A phenylalanine on a helix of the target, flanked by an arginine and a glutamate, is the most distinctive residue of this site: a greasy ring among charged neighbours. The target is a bacterial phosphoribosyl-AMP cyclohydrolase, an enzyme of histidine biosynthesis, and the binder is a 113-residue nanobody. Every structure and outcome here is computed, with no binding measurement behind it.

Target sequence: MIKIDWKKQGGLLPAIAQDVETKEVLMLAYVNKDALRLSFETGYAHYYSRSRDQLWKKGETSGHLQKIVSVFLDCDGDTILYLVNQTGAACHTGERTCFFTRLEDVGESDT

Starting nanobody: QVQLQESGGGLVQAGGSLRLSCAASGNPRSFEYMGWYRQAPGKEREFVAAIMLGGLAFYADSVKGRFTISRDNAKNTVYLQMNSLKPEDTAVYYCASGFGSYWGQGTQVTVSS

Here is the predicted structure of the unmutated complex.
């Protein structure tokens, strides 16, 4: 029987968001128990920000919401997959996904 | 059309127990997540407990160890066993389905000191 392993990550799990139609991997963020519950309660993806120490509903301000179609747990019980209908861009930069920079293109320039 | 019907509320003395029931009818997918919420007069509605179709449960910290949520999937019914009741548990208790979809009318729980 697979169970969520909350203790392995100190109460947080990585959560991957994937577009249910295009199959693009949109972003990775973290969830605690409250974020996961709110996702099921509302039908929209919620995450926990470690840097801000707060829950957040993805797209609440921008309107770029992630409507949940299905939620999966990985085989080790330590990673969440949200399959979503993504409205607009998933990344705050305006890109559809947060994975738009090839690593080989990263240089030593100042930010 | 989905309907949620709570029952089992009432008046009980502190330290006592009650069992709430929420019977659901309608679209089965709406019942993959079922939750209990409560609202005391003059307060915001707060989360109490929830359960997934497969039995994964969530609890508010204020009720952990005292309340147990369970479900009977054949009857589409969710139960909240409330033990060691305190006056602070006095509220109208609501059953709700996931995705913000449906709410019951509520059942009053009153815990006297």
């Amino acid at each position: 029987m697979i169970k969520i392993d909350w203790k392995k990550q100190g109460g947080l799990l990585p959560a991957i968001a994937q577009d249910v139609e295009t199959k693009e991997v949109l972003m990775l963020a973290y969830v605690n128990k409250d974020a996961l519950r709110l996702s099921f309660e509302t039908g929209y993806a919620h995450y926990y920000s470690r840097s801000r120490d707060q829950l957040w509903k993805k797209g609440e301000t921008s309107g770029h919401l992630q409507k949940i179609v299905s939620v999966f747990l990985d085989c080790d019980g330590d990673t969440i997959l949200y399959l979503v209908n993504q409205t607009g861009a998933a990344c705050h930069t305006g890109e559809r996904t947060c994975f738009f920079t090839r690593l080989e293109d990263v240089g030593e320039s100042d930010t | 059309q989905v309907q949620l019907q709570e029952s089992g509320g009432g008046l009980v003395q502190a330290g006592g127990s009650l069992r709430l029931s929420c019977a659901a009818s309608g679209n089965p997918r709406s019942f993959e997540y079922m939750g209990w919420y409560r609202q005391a007069p003059g307060k915001e509605r707060e989360f109490v407990a929830a359960i997934m179709l497969g039995g994964l449960a969530f609890y508010a910290d204020s009720v952990k160890g005292r309340f147990t949520i369970s479900r009977d999937n054949a009857k589409n019914t969710v139960y909240l066993q409330m033990n060691s009741l305190k006056p602070e548990d006095t509220a109208v208790y609501y059953c709700a389905s996931g995705f913000g979809s449906y709410w019951g009318q509520g059942t009053q729980v009153t815990v006297s000191s």

Numbering runs sequentially along each chain and follows no antibody scheme. In the starting model, the nanobody's Tyr33 (CDR1), Met52 (CDR2) and Phe99 (CDR3) gather around target Phe40. Framework Tyr37 hydrogen-bonds to target Glu41, and framework Phe47 lies against target Arg37. Each variant is built on the best design so far, called the reference, and compared with it.

## Variant 1: M52Y/F58Y

Both replacements are in CDR2, where Met52 rests on target Phe40 and Phe58 covers target Leu36 and Arg37. The variant ranks lower and is dropped. It cannot be placed reliably on the target, so its contacts are unknown. Tyrosine may be too rigid or polar at either position, but the pair cannot tell us which.

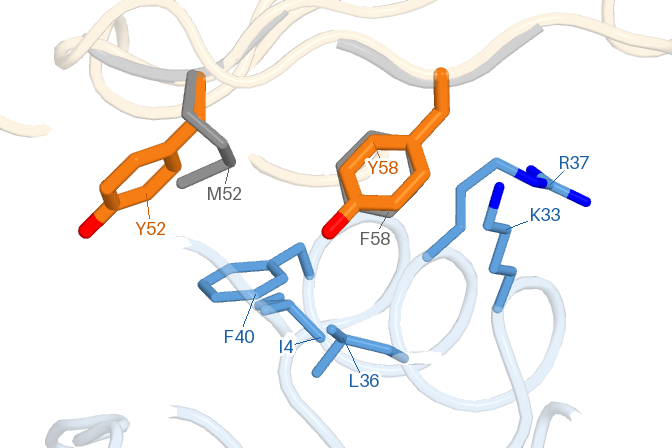
M52Y/F58Y laid onto the reference pose near target Leu36, Arg37 and Phe40, with old side chains gray, new ones orange and target residues blue. Only one of the repeated predictions is pictured each time, with dashes for its possible hydrogen bonds; the text follows the consensus of the predictions, so the two can differ.

## Variant 2: Y33E/F99Q

The binder's Tyr33 spans target Arg37, Phe40 and Glu41. Its Phe99 contacts target Phe40 and Gly43 and forms backbone-to-backbone hydrogen bonds with Phe40 and Glu41. Predicted binding is weaker, and no dependable binding mode emerges. Trading two rings for polar chains probably strips cover from Phe40, and Glu33 could also be repelled by Glu41.

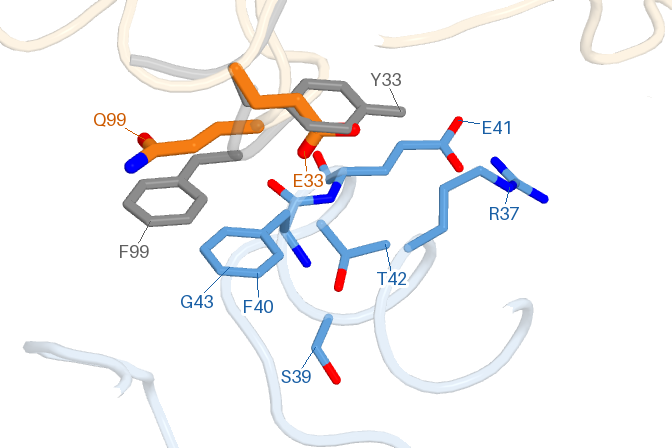
Y33E/F99Q laid onto the reference pose beside target Arg37, Phe40, Glu41 and Gly43.

## Variant 3: R29K/F99Y

Arg29 in CDR1 only grazes target Val69, while Phe99 sits against target Phe40 and Gly43. The variant ranks about level with the reference, which stays. Lys29 finds no lasting partner. Tyr99 keeps the backbone bonds and ring contacts and also reaches target Ile68, which suggests there is room for a hydroxyl here.

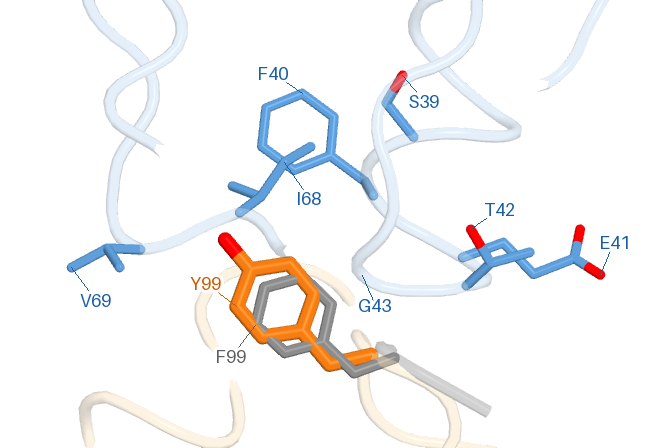
F99Y with target Phe40, Glu41, Gly43 and Ile68.

## Variant 4: L56S/F99Y

The same tyrosine replacement is now paired with one at Leu56, a CDR2 residue that brushes target Ile4. The calculation disfavors this combination and leaves its placement uncertain. Since Tyr99 is tolerated in variant 3, suspicion falls on Ser56, although it is not tested alone.

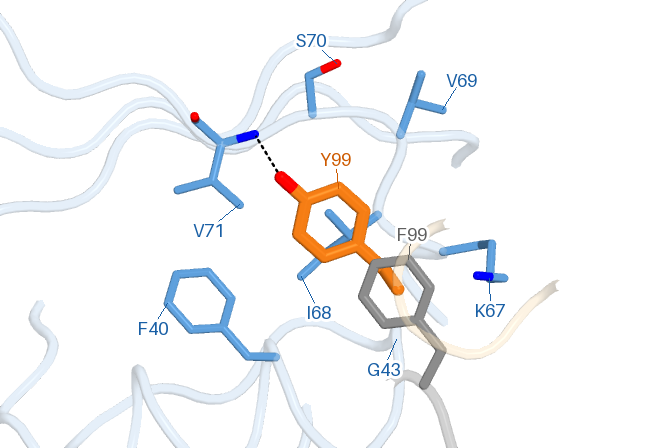
F99Y with target Phe40, Gly43, Ile68 and Val69.

## Variant 5: F58Y

Here the only change is a hydroxyl on the binder's Phe58, the ring lying over target Leu36 and Arg37. It scores below the reference, with no trustworthy pose. The hydroxyl may point where it has no partner and would be costly to bury. This replacement could by itself account for variant 1, leaving M52Y unjudged.

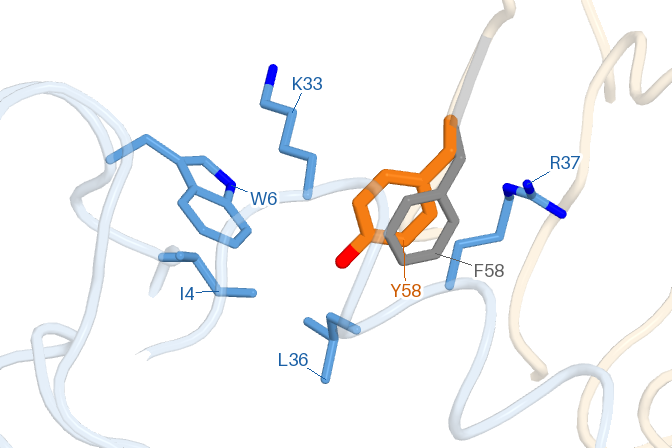
F58Y laid onto the reference pose near target Lys33, Leu36 and Arg37.

## Variant 6: F99L

Leucine replaces the CDR3 ring that meets target Phe40 and Gly43. The change is predicted to destabilize the complex, and the resulting model is too uncertain to read for contacts. Hydrophobicity alone seems insufficient: a flat ring probably fits against Phe40 and the exposed backbone at Gly43 better than a branched chain does.

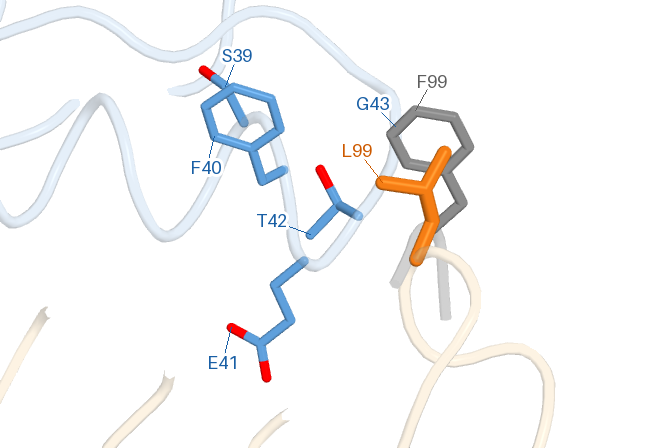
F99L with target Phe40, Glu41 and Gly43.

## Variant 7: G98F

Gly98 in CDR3 makes only glancing contact with target Phe40 and Glu41. With phenylalanine here the design ranks lower and has no well-defined position on the target. Glycine allows close approach and unusual backbone angles, so a side chain may disturb the neighbouring backbone bonds from binder residues 99 and 100.

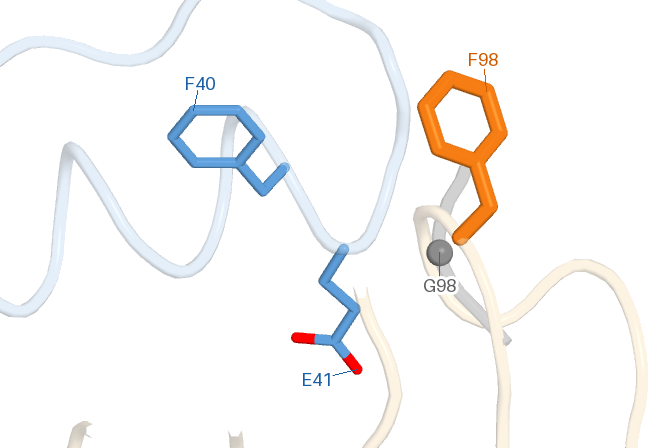
G98F laid onto the reference pose beside target Phe40 and Glu41.

## Variant 8: E32M

Glu32 in CDR1 has no persistent contact with the target. Methionine is favored by the calculation, and this variant becomes the reference. Met32 lightly touches target Phe40, and the adjacent binder Tyr33 gains a hydrogen bond to target Arg37. Swapping a charge for a flexible nonpolar chain likely suits the surroundings of Phe40 and may help CDR1 settle.

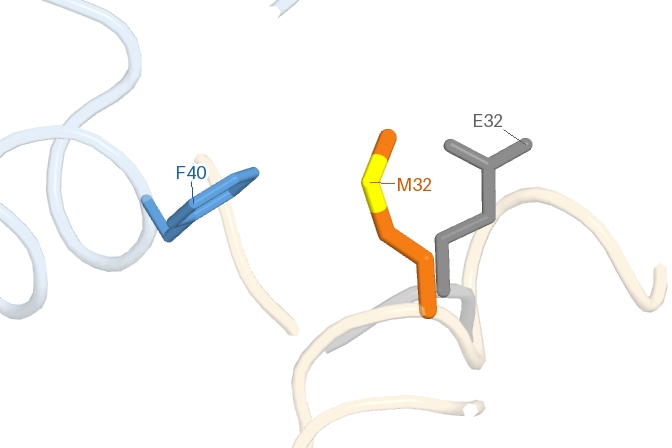
E32M beside target Phe40.

## Variant 9: Y33K/G100A

The binder's Tyr33 now hydrogen-bonds to target Arg37 as well as contacting Phe40 and Glu41, and Gly100 bonds through its backbone to that of Glu41. The variant scores far below the reference, and no reliable complex is modelled. Lysine would remove the ring and put a positive charge near Arg37, while alanine could strain the CDR3 backbone. Either might be responsible.

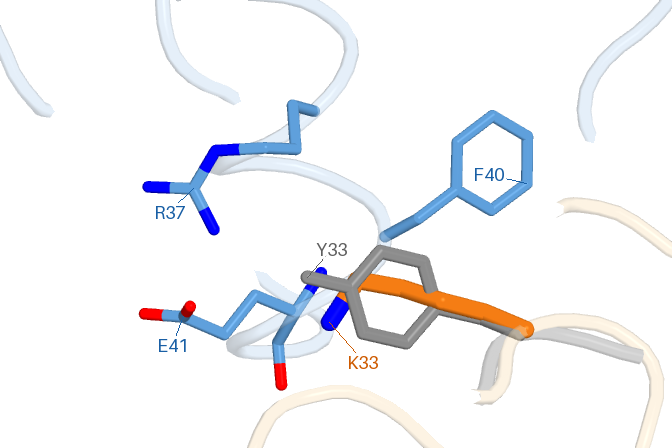
Y33K laid onto the reference pose among target Arg37, Phe40 and Glu41.

## Variant 10: M52L/F58S

In the current reference, Met52 touches target Phe40 and Phe58 lies along target Lys33 and Arg37. Predicted binding is much weaker, with the nanobody's placement unresolved. Serine is probably too small to cover the long nonpolar stems of those two basic residues, though branched Leu52 may contribute as well.

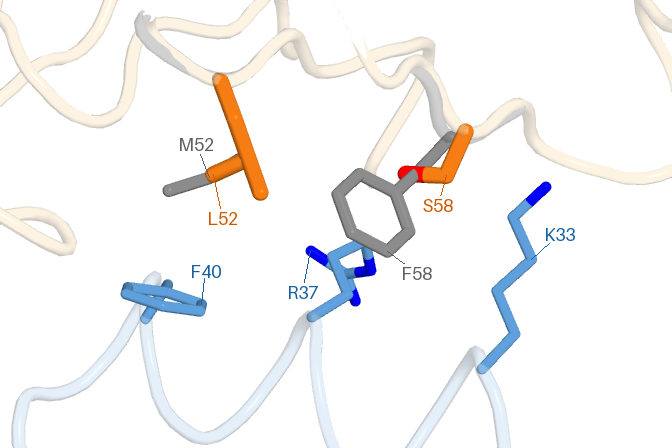
M52L/F58S laid onto the reference pose near target Lys33, Arg37 and Phe40.

## Variant 11: G98A

This adds just a methyl group to the binder's Gly98, at the fringe of target Phe40 and Glu41. The design ranks far lower and yields no convincing pose. That both alanine and phenylalanine lose suggests a need for glycine's backbone freedom or its lack of any side chain.

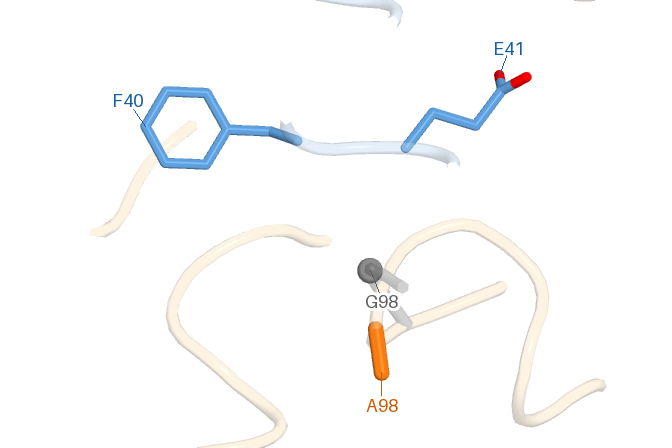
G98A laid onto the reference pose beside target Phe40 and Glu41.

## Variant 12: A57D

Ala57 in CDR2 is in marginal contact with target Lys33. Aspartate is predicted to stabilize the complex and is carried forward alongside Met32. The new hydrogen bond to Lys33 comes from the backbone of Asp57, and no salt bridge appears. The negative charge may help draw the lysine in, or the side chain may steady the loop.

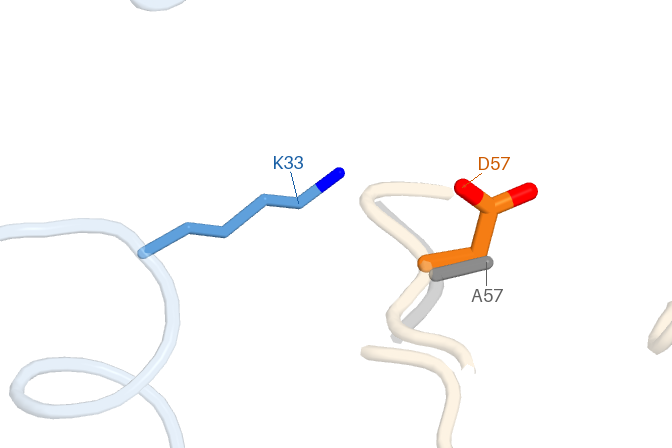
A57D beside target Lys33.

## Variant 13: F58D/G98L

The binder's Phe58 covers target Lys33 and Arg37, and Gly98 skims target Phe40 and Glu41. The calculation strongly disfavors the pair, although this time there is a pose to inspect.

Asp58 forms a salt bridge with target Arg37 but sits near the like charge of target Asp34, and Leu98 presses on Phe40. Elsewhere, binder Arg29 hydrogen-bonds to target Ser70, and binder Leu56 meets target Trp6 and Lys33. Two hydrogen bonds vanish: binder Tyr33 to Arg37, and the backbone bond from binder Phe99 to Glu41. The new contacts apparently cannot make up for the missing ring, the repulsion and these lost central bonds.

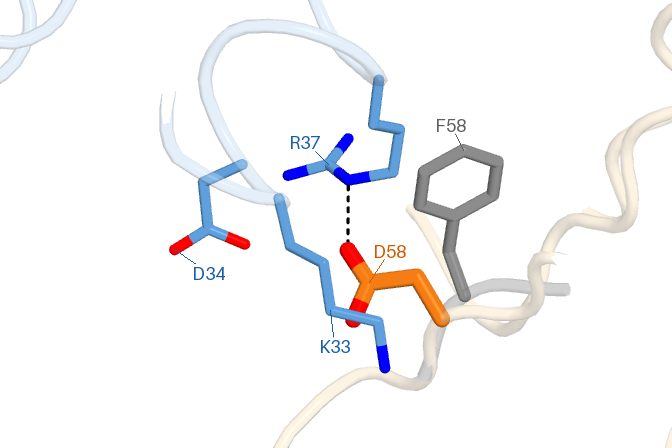
F58D with target Lys33, Asp34 and Arg37.

## Variant 14: L56A

The binder's Leu56 lightly touches target Ile4, Lys33 and Leu36. Shortening it to alanine scores far below the reference and leaves no credible docked structure. Such faint contacts do not explain so large a drop. Leucine may shield a nonpolar edge or support the shape of CDR2, either of which would also fit the result with Ser56.

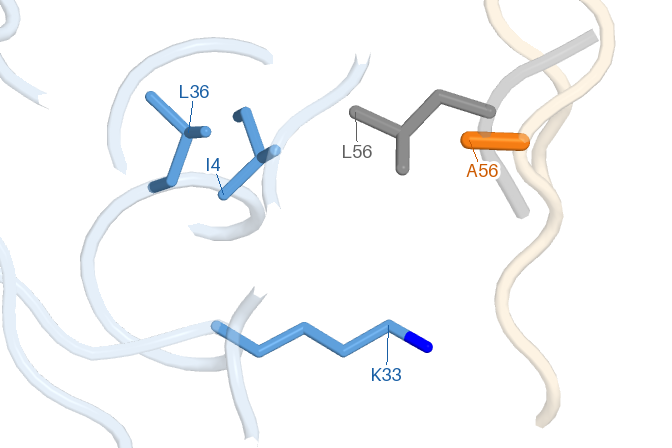
L56A with target Ile4, Lys33 and Leu36.

## Variant 15: D57L

Leucine replaces the binder's Asp57, whose backbone bonds to target Lys33. Predicted binding is weaker, so aspartate stays. Leu57 merely grazes Lys33 and the hydrogen bond is gone, much as with the original alanine. The side chain therefore seems to influence whether this backbone bond forms, and neither nonpolar residue supports it.

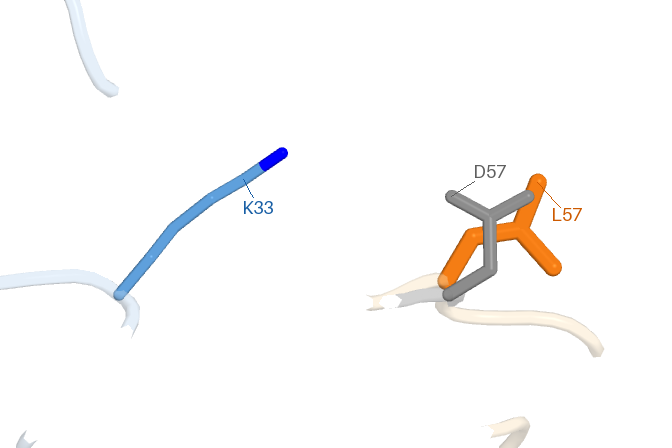
D57L beside target Lys33.

## Variant 16: F58W/F99Y

Both binder rings change: Phe58, against target Lys33 and Arg37, and Phe99, which in this reference touches target Phe40, Gly43 and Ile68. The variant ranks higher and becomes the reference.

Trp58 spreads across target Lys33, Leu36 and Arg37 and hydrogen-bonds to the backbone of Lys33. Tyr99 retains the backbone bonds and the contacts with Phe40 and Gly43, but not Ile68. Tryptophan offers a broad face and a ring NH placed differently from tyrosine's hydroxyl, which could explain why the two fare differently at position 58. It is the likelier contributor, but is never tested without Tyr99.

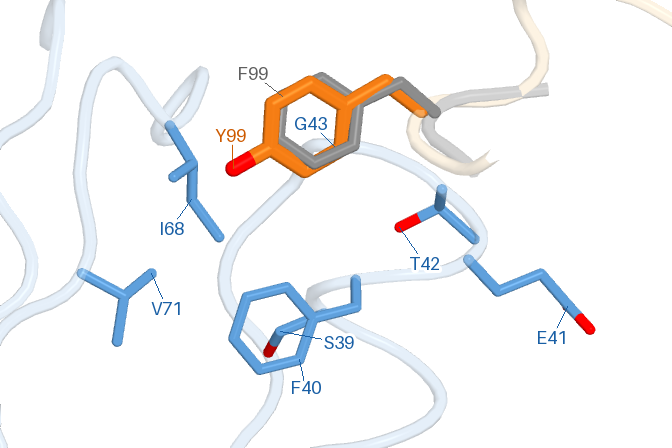
F99Y with target Phe40, Glu41, Gly43 and Ile68.

## What this target wants

The best design overall is E32M/A57D/F58W/F99Y. It ranks far above the starting nanobody, and its interface is predicted with confidence.

Final nanobody: QVQLQESGGGLVQAGGSLRLSCAASGNPRSFMYMGWYRQAPGKEREFVAAIMLGGLDWYADSVKGRFTISRDNAKNTVYLQMNSLKPEDTAVYYCASGYGSYWGQGTQVTVSS

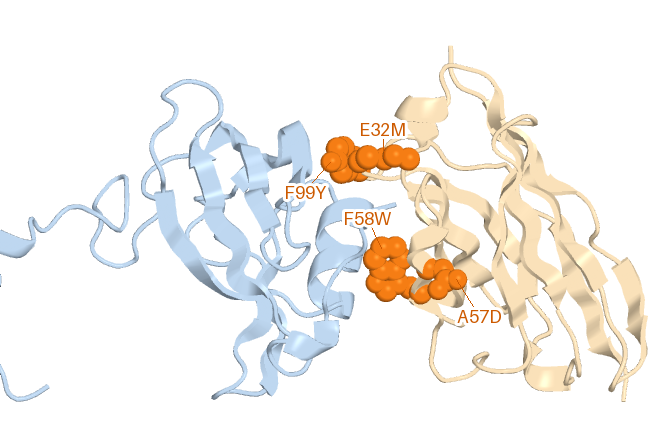
The final complex, with the target pale blue, the binder pale orange and side chains that differ from the start shown as orange spheres.

The predictions favor nonpolar and aromatic cover for target Phe40, supplied by the binder's Met32, Tyr33, Met52 and either phenylalanine or tyrosine at 99. Target Glu41 is held by binder Tyr37 and by backbone bonds from binder residues 99 and 100. Framework Tyr37 and Phe47 are never varied, and Tyr33, Met52 and Gly100 change only in pairs, so the case for these five rests mainly on their modelled contacts.

Along target Lys33, Leu36 and Arg37, the calculation favors a broad ring at binder position 58, with tryptophan in the best design. It also favors aspartate at 57 over alanine or leucine, and keeping leucine at 56 despite its light contacts.

The predictions argue against adding a side chain at binder position 98, shrinking Leu56, losing the ring at 33 or 99, and placing tyrosine, serine or aspartate at 58. Even where the target carries a charge, they tend to prefer a ring lying along that residue, ideally with a hydrogen bond, to an opposite charge put in the ring's place.